Researcher: The target is a BON domain protein from Gimesia, possibly just one domain of it: MKLQGEVKTELFTSPDNQLIAQVKRVLRSSGYAPLAKVRVMAVQGEVCLEGEVPTYFMKQLAQTHVLPIKGVRRLNNELNVDRQFHHLK

The starting nanobody is: QVQLQESGGGLVQPGGSLRLSCAASGSLSRYYSVGWYRQAPGKQRELVAAIYSNGDLEYADSVKGRFTISRDNAKNTVYLQMNSLKPEDTAVYYCTARLRVNLRKYWGQGTQVTVSS

A model of the two together, with the target as the first chain:
């Protein structure tokens, strides 16, 4: 952890930040570049994914990877399927 | 209920500046994030900038260094300062906000920004 002022810890609790980091790590490790760029938000086990993916398959893949993560109580999958990405980028 | 009121759009020459404002209902502390999306004709909405409740900022790569998002908690208002405007910045700009309690996203009515020589 960086030695920064931590004045914002109350707004994003340490468990929420850890969950965000874990979700991002899992998505980044999937090997699909669009999933590495997904925005991840979390509040007390409620997780939201936002961004663009090229296919519905990839949107479902994100959900499949994230739901089993410890601490995820609910997943709101708000990824948009953008058909402009017919090829994996 | 969430109410978002945008203002500050308009017509500007390339290289010019505009400042957008978004007045949000209630205290800004009720929101996980407040930010801006834009939609050009024939294109999908895209994130422009967001400010998170912890003070973290996010910008689209296309606007980094030219746009600055900020907030005034006393006025429950979020601003987007847009400098060095280009024709490709022409779009309807929407204020967006997510509630802290459920992460649900809300949208304003939009304000037109037109950059034309």
């Amino acid at each position: 952890m960086k030695l920064q002022g931590e004045v914002k810890t109350e707004l994003f609790t340490s468990p929420d930040n850890q969950l965000i980091a874990q979700v991002k790590r899992v998505l980044r490790s999937s090997g699909y570049a669009p999933l590495a760029k997904v925005r991840v938000m979390a509040v007390q086990g409620e997780v939201c994914l936002e961004g663009e993916v090229p296919t519905y398959f990839m949107k479902q893949l994100a959900q499949t990877h994230v739901l089993p993560i410890k601490g995820v109580r609910r997943l709101n999958n708000e990824l948009n399927v953008d058909r402009q990405f017919h090829h994996l980028k | 209920q969430v109410q978002l009121q945008e203002s500050g759009g308009g017509l500007v020459q390339p290289g010019g500046s505009l400042r957008l404002s978004c007045a949000a209902s209630g205290s800004l502390s009720r929101y996980y994030s407040v930010g801006w999306y834009r939609q050009a004709p024939g294109k999908q909405r895209e994130l422009v900038a967001a400010i998170y409740s912890n003070g973290d900022l996010e910008y689209a790569d296309s606007v980094k260094g030219r746009f600055t998002i900020s907030r005034d908690n006393a006025k429950n208002t979020v601003y987007l300062q847009m400098n060095s405007l280009k024709p490709e910045d022409t779009a309807v700009y929407y204020c967006t906000a997510r509630l802290r309690v459920n992460l649900r996203k809300y949208w304003g009515q939009g304000t037109q920004v037109t950059v034309s020589s």

Where does it sit?

Modeller: Against a strand surface with hydrophobic M41, A42 and V43, flanked by charged R39 and E50 and by loop residues L11 and F12. Numbering runs sequentially along each chain, without an antibody scheme. Every structure and outcome here comes from computation, not laboratory measurement.

Researcher: Round one is R98V/R100M, in the binder's CDR3. R98 lies against target M41 and forms salt bridges with E50 and E78, while R100 grazes L11 and V43. Tighter or looser?

Modeller: Much looser, by prediction, with no reliable pose. Losing the salt bridges is a likely cause, though the two mutations aren't separated.

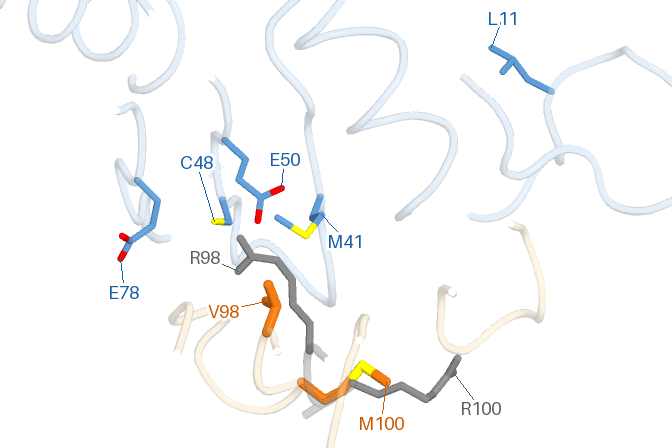
R98V/R100M near target L11, M41, E50 and E78, with old side chains gray, new ones orange and target residues blue. Here and below, any dashes link polar atoms that lie close in one sampled model; the text follows the consensus of the predictions, so the two can differ.

Researcher: In CDR2, S53 skims target L11 and F12; in CDR3, N102 has no steady contact. Is S53N/N102A favourable?

Modeller: It's predicted to be neutral, so the parent sequence, our best so far, stays. N53 skims the same pair and A102 just reaches E46, suggesting both are peripheral.

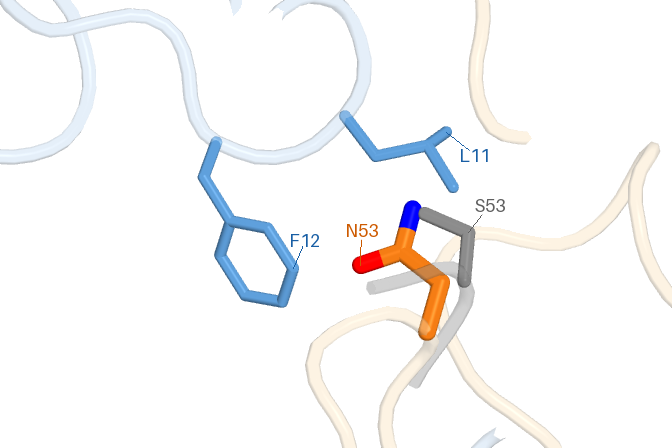
S53N beside target L11 and F12.

Researcher: Should Y32N, in CDR1, go into affinity maturation? The tyrosine rests on target F12, M41 and V43.

Modeller: No; it's expected to weaken binding. N32 keeps only M41, probably because a small amide can't span the patch the ring covers.

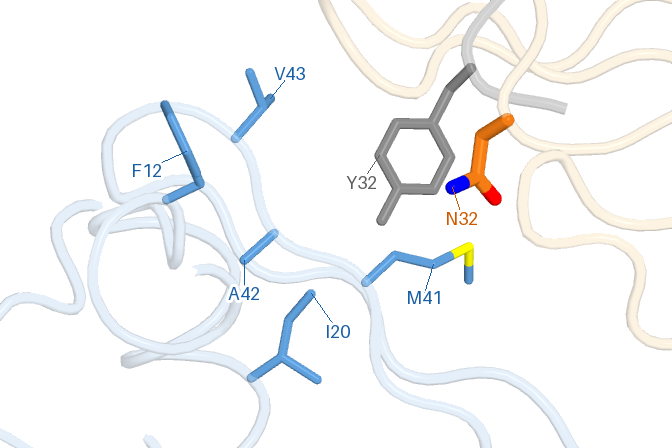
Y32N with target F12, M41 and V43.

Researcher: CDR2's E58 leans on target R39, and CDR3's L103 covers M41, A42 and V43. Tighter or looser after E58A/L103V?

Modeller: Far looser in the model, which finds no convincing pose. Both side chains get shorter, so either could fall short of its partners.

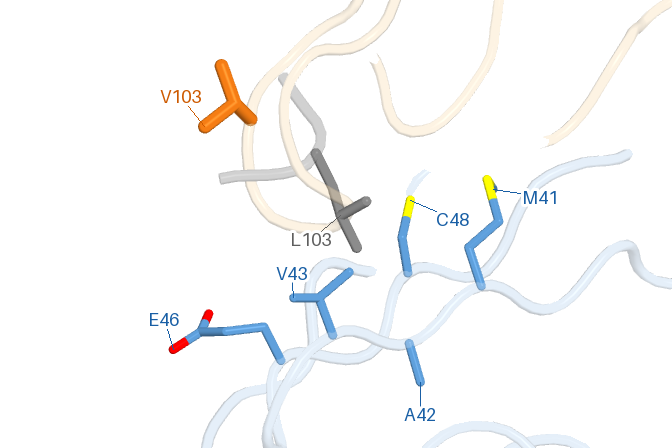
L103V, laid onto the parent's pose, near target M41, A42 and V43.

Researcher: Is S53R/L103F/K105M a favourable change? Besides S53 and L103, it replaces CDR3's K105, which forms a salt bridge with target E50.

Modeller: No, it's predicted to be highly unfavourable, and the pose becomes uncertain. Methionine can't pair with E50's charge, but any of the three could contribute.

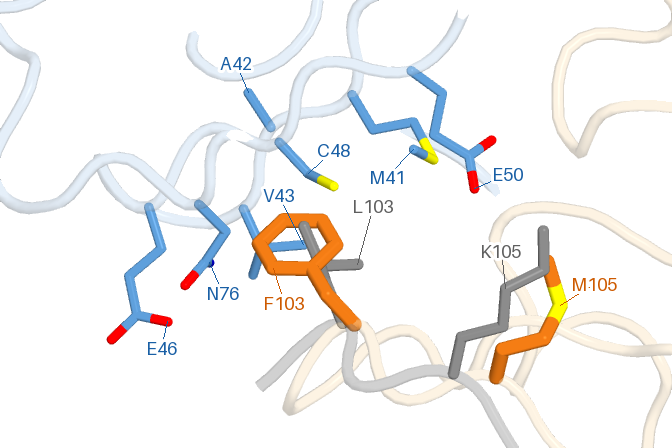
L103F/K105M with target M41, V43 and E50.

Researcher: Should we take up S53L/L103F, which changes the same serine and leucine but leaves K105?

Modeller: No; computed binding drops, though a pose survives. L53 meets L11, and F103 adds E46 and C48 to the leucine's contacts, so more contact needn't help. The previous round's collapse probably involves S53R or K105M.

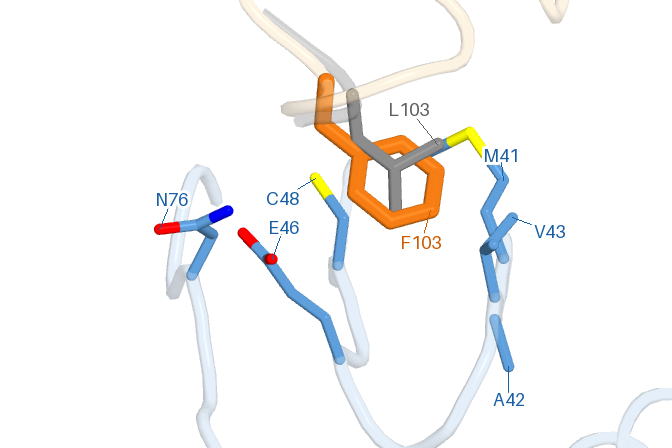
L103F among target M41, V43, E46 and C48.

Researcher: CDR1's S33 makes no lasting contact with the target. Tighter or looser after S33N?

Modeller: Tighter, the prediction says, and this becomes the parent sequence. N33 only brushes M41, too little to explain the gain.

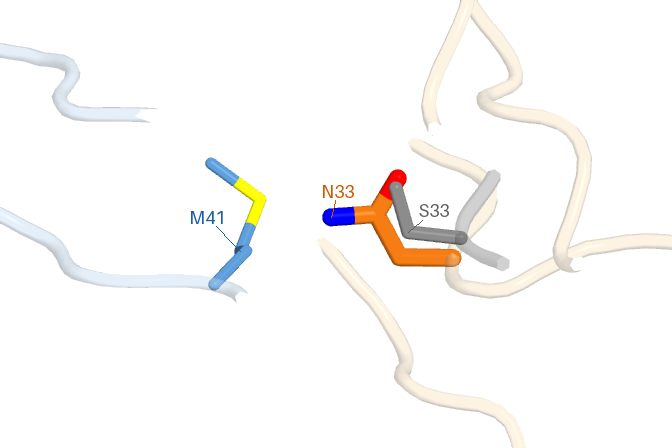
S33N next to target M41.

Researcher: In this parent, Y32 rests only on target M41. Is Y32T favourable?

Modeller: No, strongly unfavourable as modelled, with no dependable pose. As with asparagine, a small polar side chain seems unable to replace the ring in this arrangement.

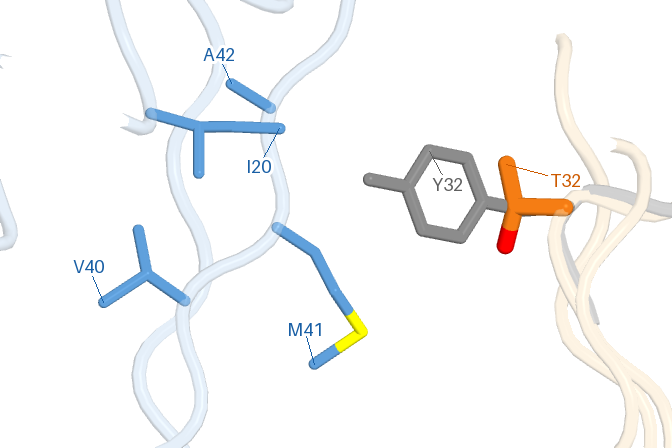
Y32T, laid onto the parent's pose, near target I20 and M41.

Researcher: Should Y32W/L103W go forward? Both original residues touch target M41, and L103 also covers A42 and V43.

Modeller: No; it's predicted to undermine binding badly, leaving no credible pose. Two bulky indoles may crowd this surface, though one might be enough.

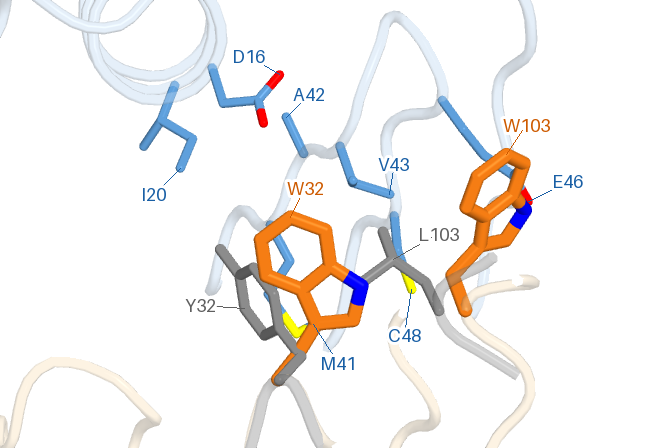
Y32W/L103W, laid onto the parent's pose, around target I20, M41 and V43.

Researcher: In CDR3, V101 grazes target V43, and N102 grazes V43 and E46, next to L103's hydrophobic contacts. Tighter or looser after V101N/N102G/L103D?

Modeller: Much looser is the prediction, without a settled pose. Aspartate would put a charge on the hydrophobic patch near acidic E46, and glycine may also loosen the loop.

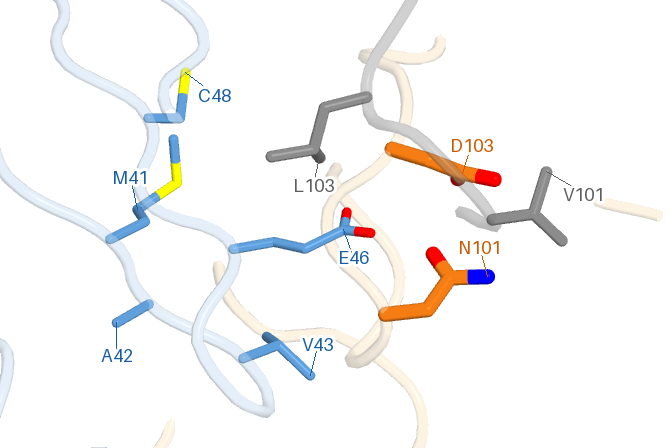
V101N/L103D by target M41, V43 and E46.

Researcher: Is L103N favourable alone, swapping the leucine over target M41, A42 and V43 for an uncharged amide?

Modeller: No, it's computed to be very unfavourable, and no clear pose emerges. The sizes are similar, so position 103 probably needs hydrophobic character.

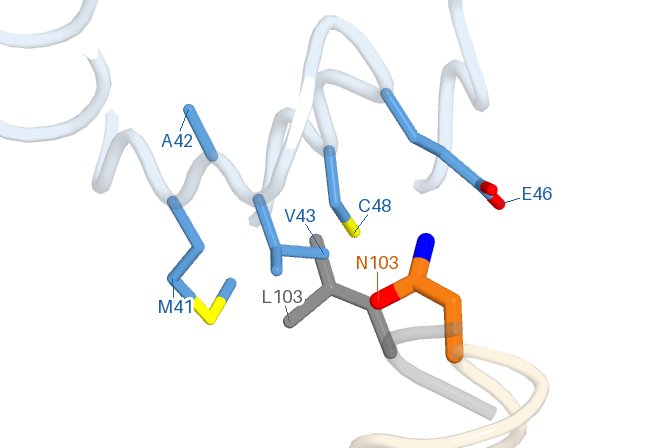
L103N, laid onto the parent's pose, over target M41, A42 and V43.

Researcher: Should we adopt Y32H/R98K/N102L? Y32 and R98 touch target M41, R98 pairs with E50 and E78, and N102 skims V43 and E46.

Modeller: No; expected binding falls sharply, with no trustworthy pose. Lysine keeps the charge but lacks arginine's broad hydrogen-bonding group. That may matter, as may the other two mutations.

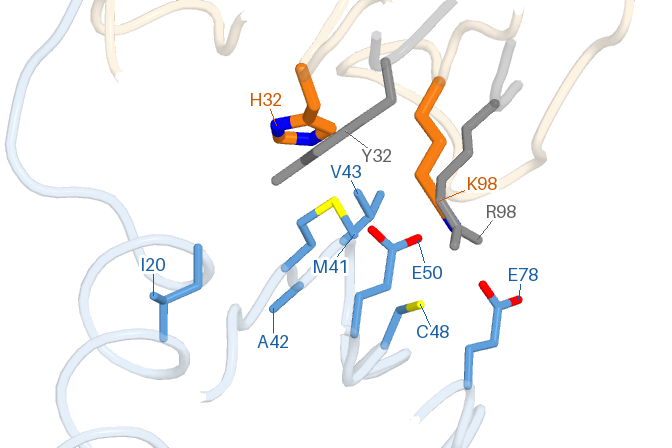
R98K/Y32H with target M41, E50 and E78.

Researcher: R100 now just brushes target V43, and L103 still covers M41, A42 and V43. Tighter or looser after R100A/L103M?

Modeller: Tighter in the prediction, so both join the parent sequence. A100 settles against L11, and M103 against V43 and C48. A small side chain and a flexible hydrophobic one may fit more closely, but I can't divide the credit.

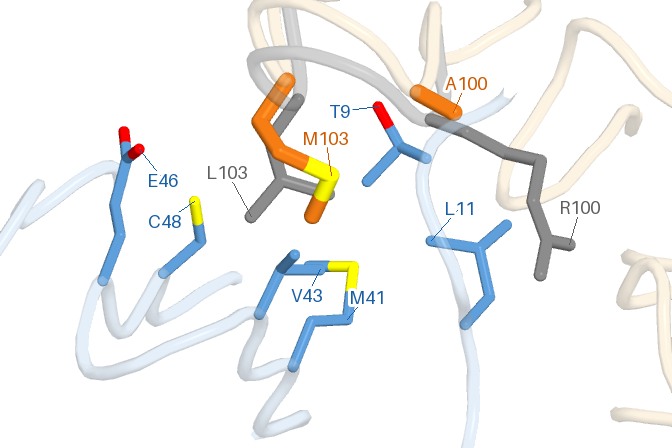
R100A/L103M near target L11, V43 and C48, with the earlier binder laid onto the variant's pose.

Researcher: Is K105N favourable, given the lysine's salt bridge to target E50?

Modeller: No, severely unfavourable by prediction, and the pose is no longer well defined. Shorter, neutral asparagine can't make that bridge, which this arrangement apparently needs.

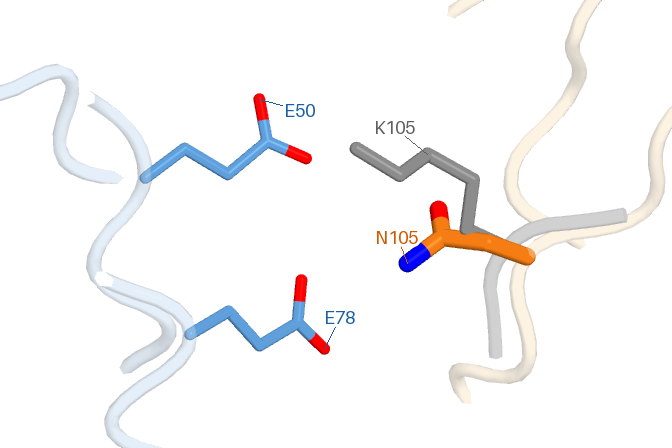
K105N, laid onto the parent's pose, near target E50 and E78.

Researcher: Should S53I/E58Q go into maturation? S53 lightly touches target L11 and F12, and E58 lies along R39.

Modeller: No; it's predicted to reduce binding. I53 presses on L11 and F12, and Q58 still meets R39. Losing the negative charge beside R39 might cost something, but the contacts don't settle it.

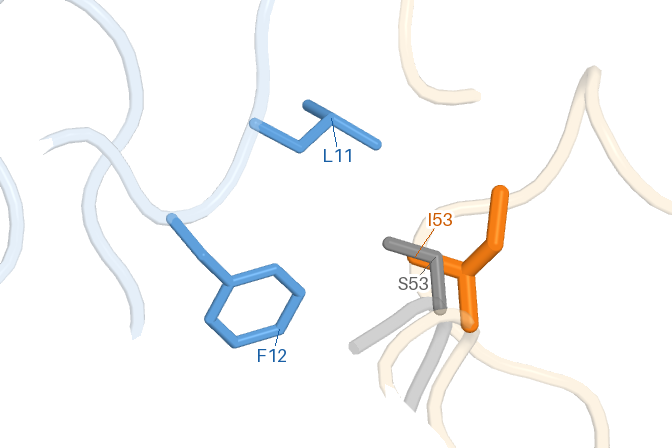
S53I against target L11 and F12.

Researcher: Y32 currently spans target L11, F12, M41 and V43, CDR2's Y52 rests on F12, and E58 on R39. Tighter or looser after Y32G/Y52E/E58Q?

Modeller: Tighter, as computed, giving a new parent sequence with a shifted pose. G32 hardly touches F12 and M41. E52 forms a salt bridge with K24, lies against R39 and hydrogen-bonds to V40's backbone. Q58 hydrogen-bonds to R39 and to K37's backbone.

Elsewhere, the binder's N33 now sits on M41 and S53 on F12, while N54 moves from F12 to I20. Its framework loses hydrogen bonds from Y37 to E50 and from Q44 to V81's backbone. Removing two rings may let CDR2 reach the basic patch, which could explain why shrinking Y32 is tolerated here, but no mutation is isolated.

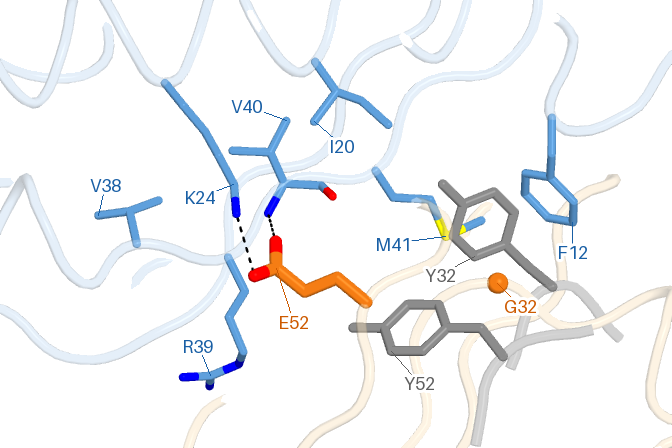
Y32G/Y52E with target F12, K24, R39, V40 and M41.

Researcher: Is N33F/Q58Y/K105N favourable? N33 sits on target M41, Q58 bonds to K37 and R39, and K105 now only grazes E50.

Modeller: No, the predicted loss is large, so the parent stays. The pose shifts again: F33 moves to R39 and E50, R98 leans on E50, and N105 has no steady contact. Y58 touches R39 without either hydrogen bond. Those lost bonds and the bulk at 33 are plausible causes.

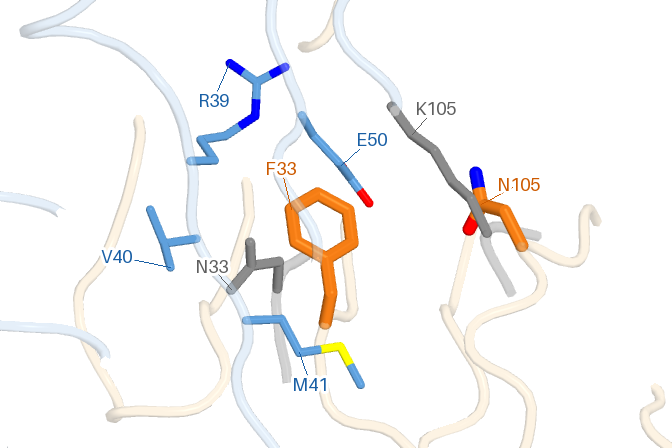
N33F/K105N near target R39, M41 and E50.

Researcher: Which design is best overall?

Modeller: The one carrying Y32G/S33N/Y52E/E58Q/R100A/L103M, with a confidently modelled interface and far better predicted binding than the start: QVQLQESGGGLVQPGGSLRLSCAASGSLSRYGNVGWYRQAPGKQRELVAAIESNGDLQYADSVKGRFTISRDNAKNTVYLQMNSLKPEDTAVYYCTARLAVNMRKYWGQGTQVTVSS

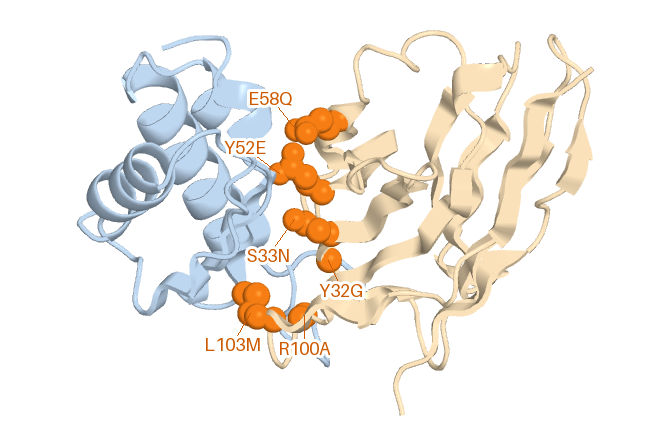
The final complex, with the target pale blue, the binder pale orange and side chains that differ from the start as orange spheres.

Researcher: What does this target want from a binder?

Modeller: The predictions favour hydrophobic cover in the middle and complementary charges on either side. Methionine or leucine at binder position 103 covers target M41 to V43, N33 adds to the cover on M41, and small A100 fits against L11 and F12. R98 pairs with target E50. On the basic side, E52 and D56 pair with K24, Q58 and Y37 hydrogen-bond to R39, and L47 rests against it.

They disfavour polar residues at 103, and designs with aromatics there, larger hydrophobics at 53 or a replaced R98 also fare worse, though always alongside other mutations. Some preferences seem tied to the pose: Y32 and K105 matter in the earlier one, while glycine at 32 appears only with E52 and Q58 in the shifted one.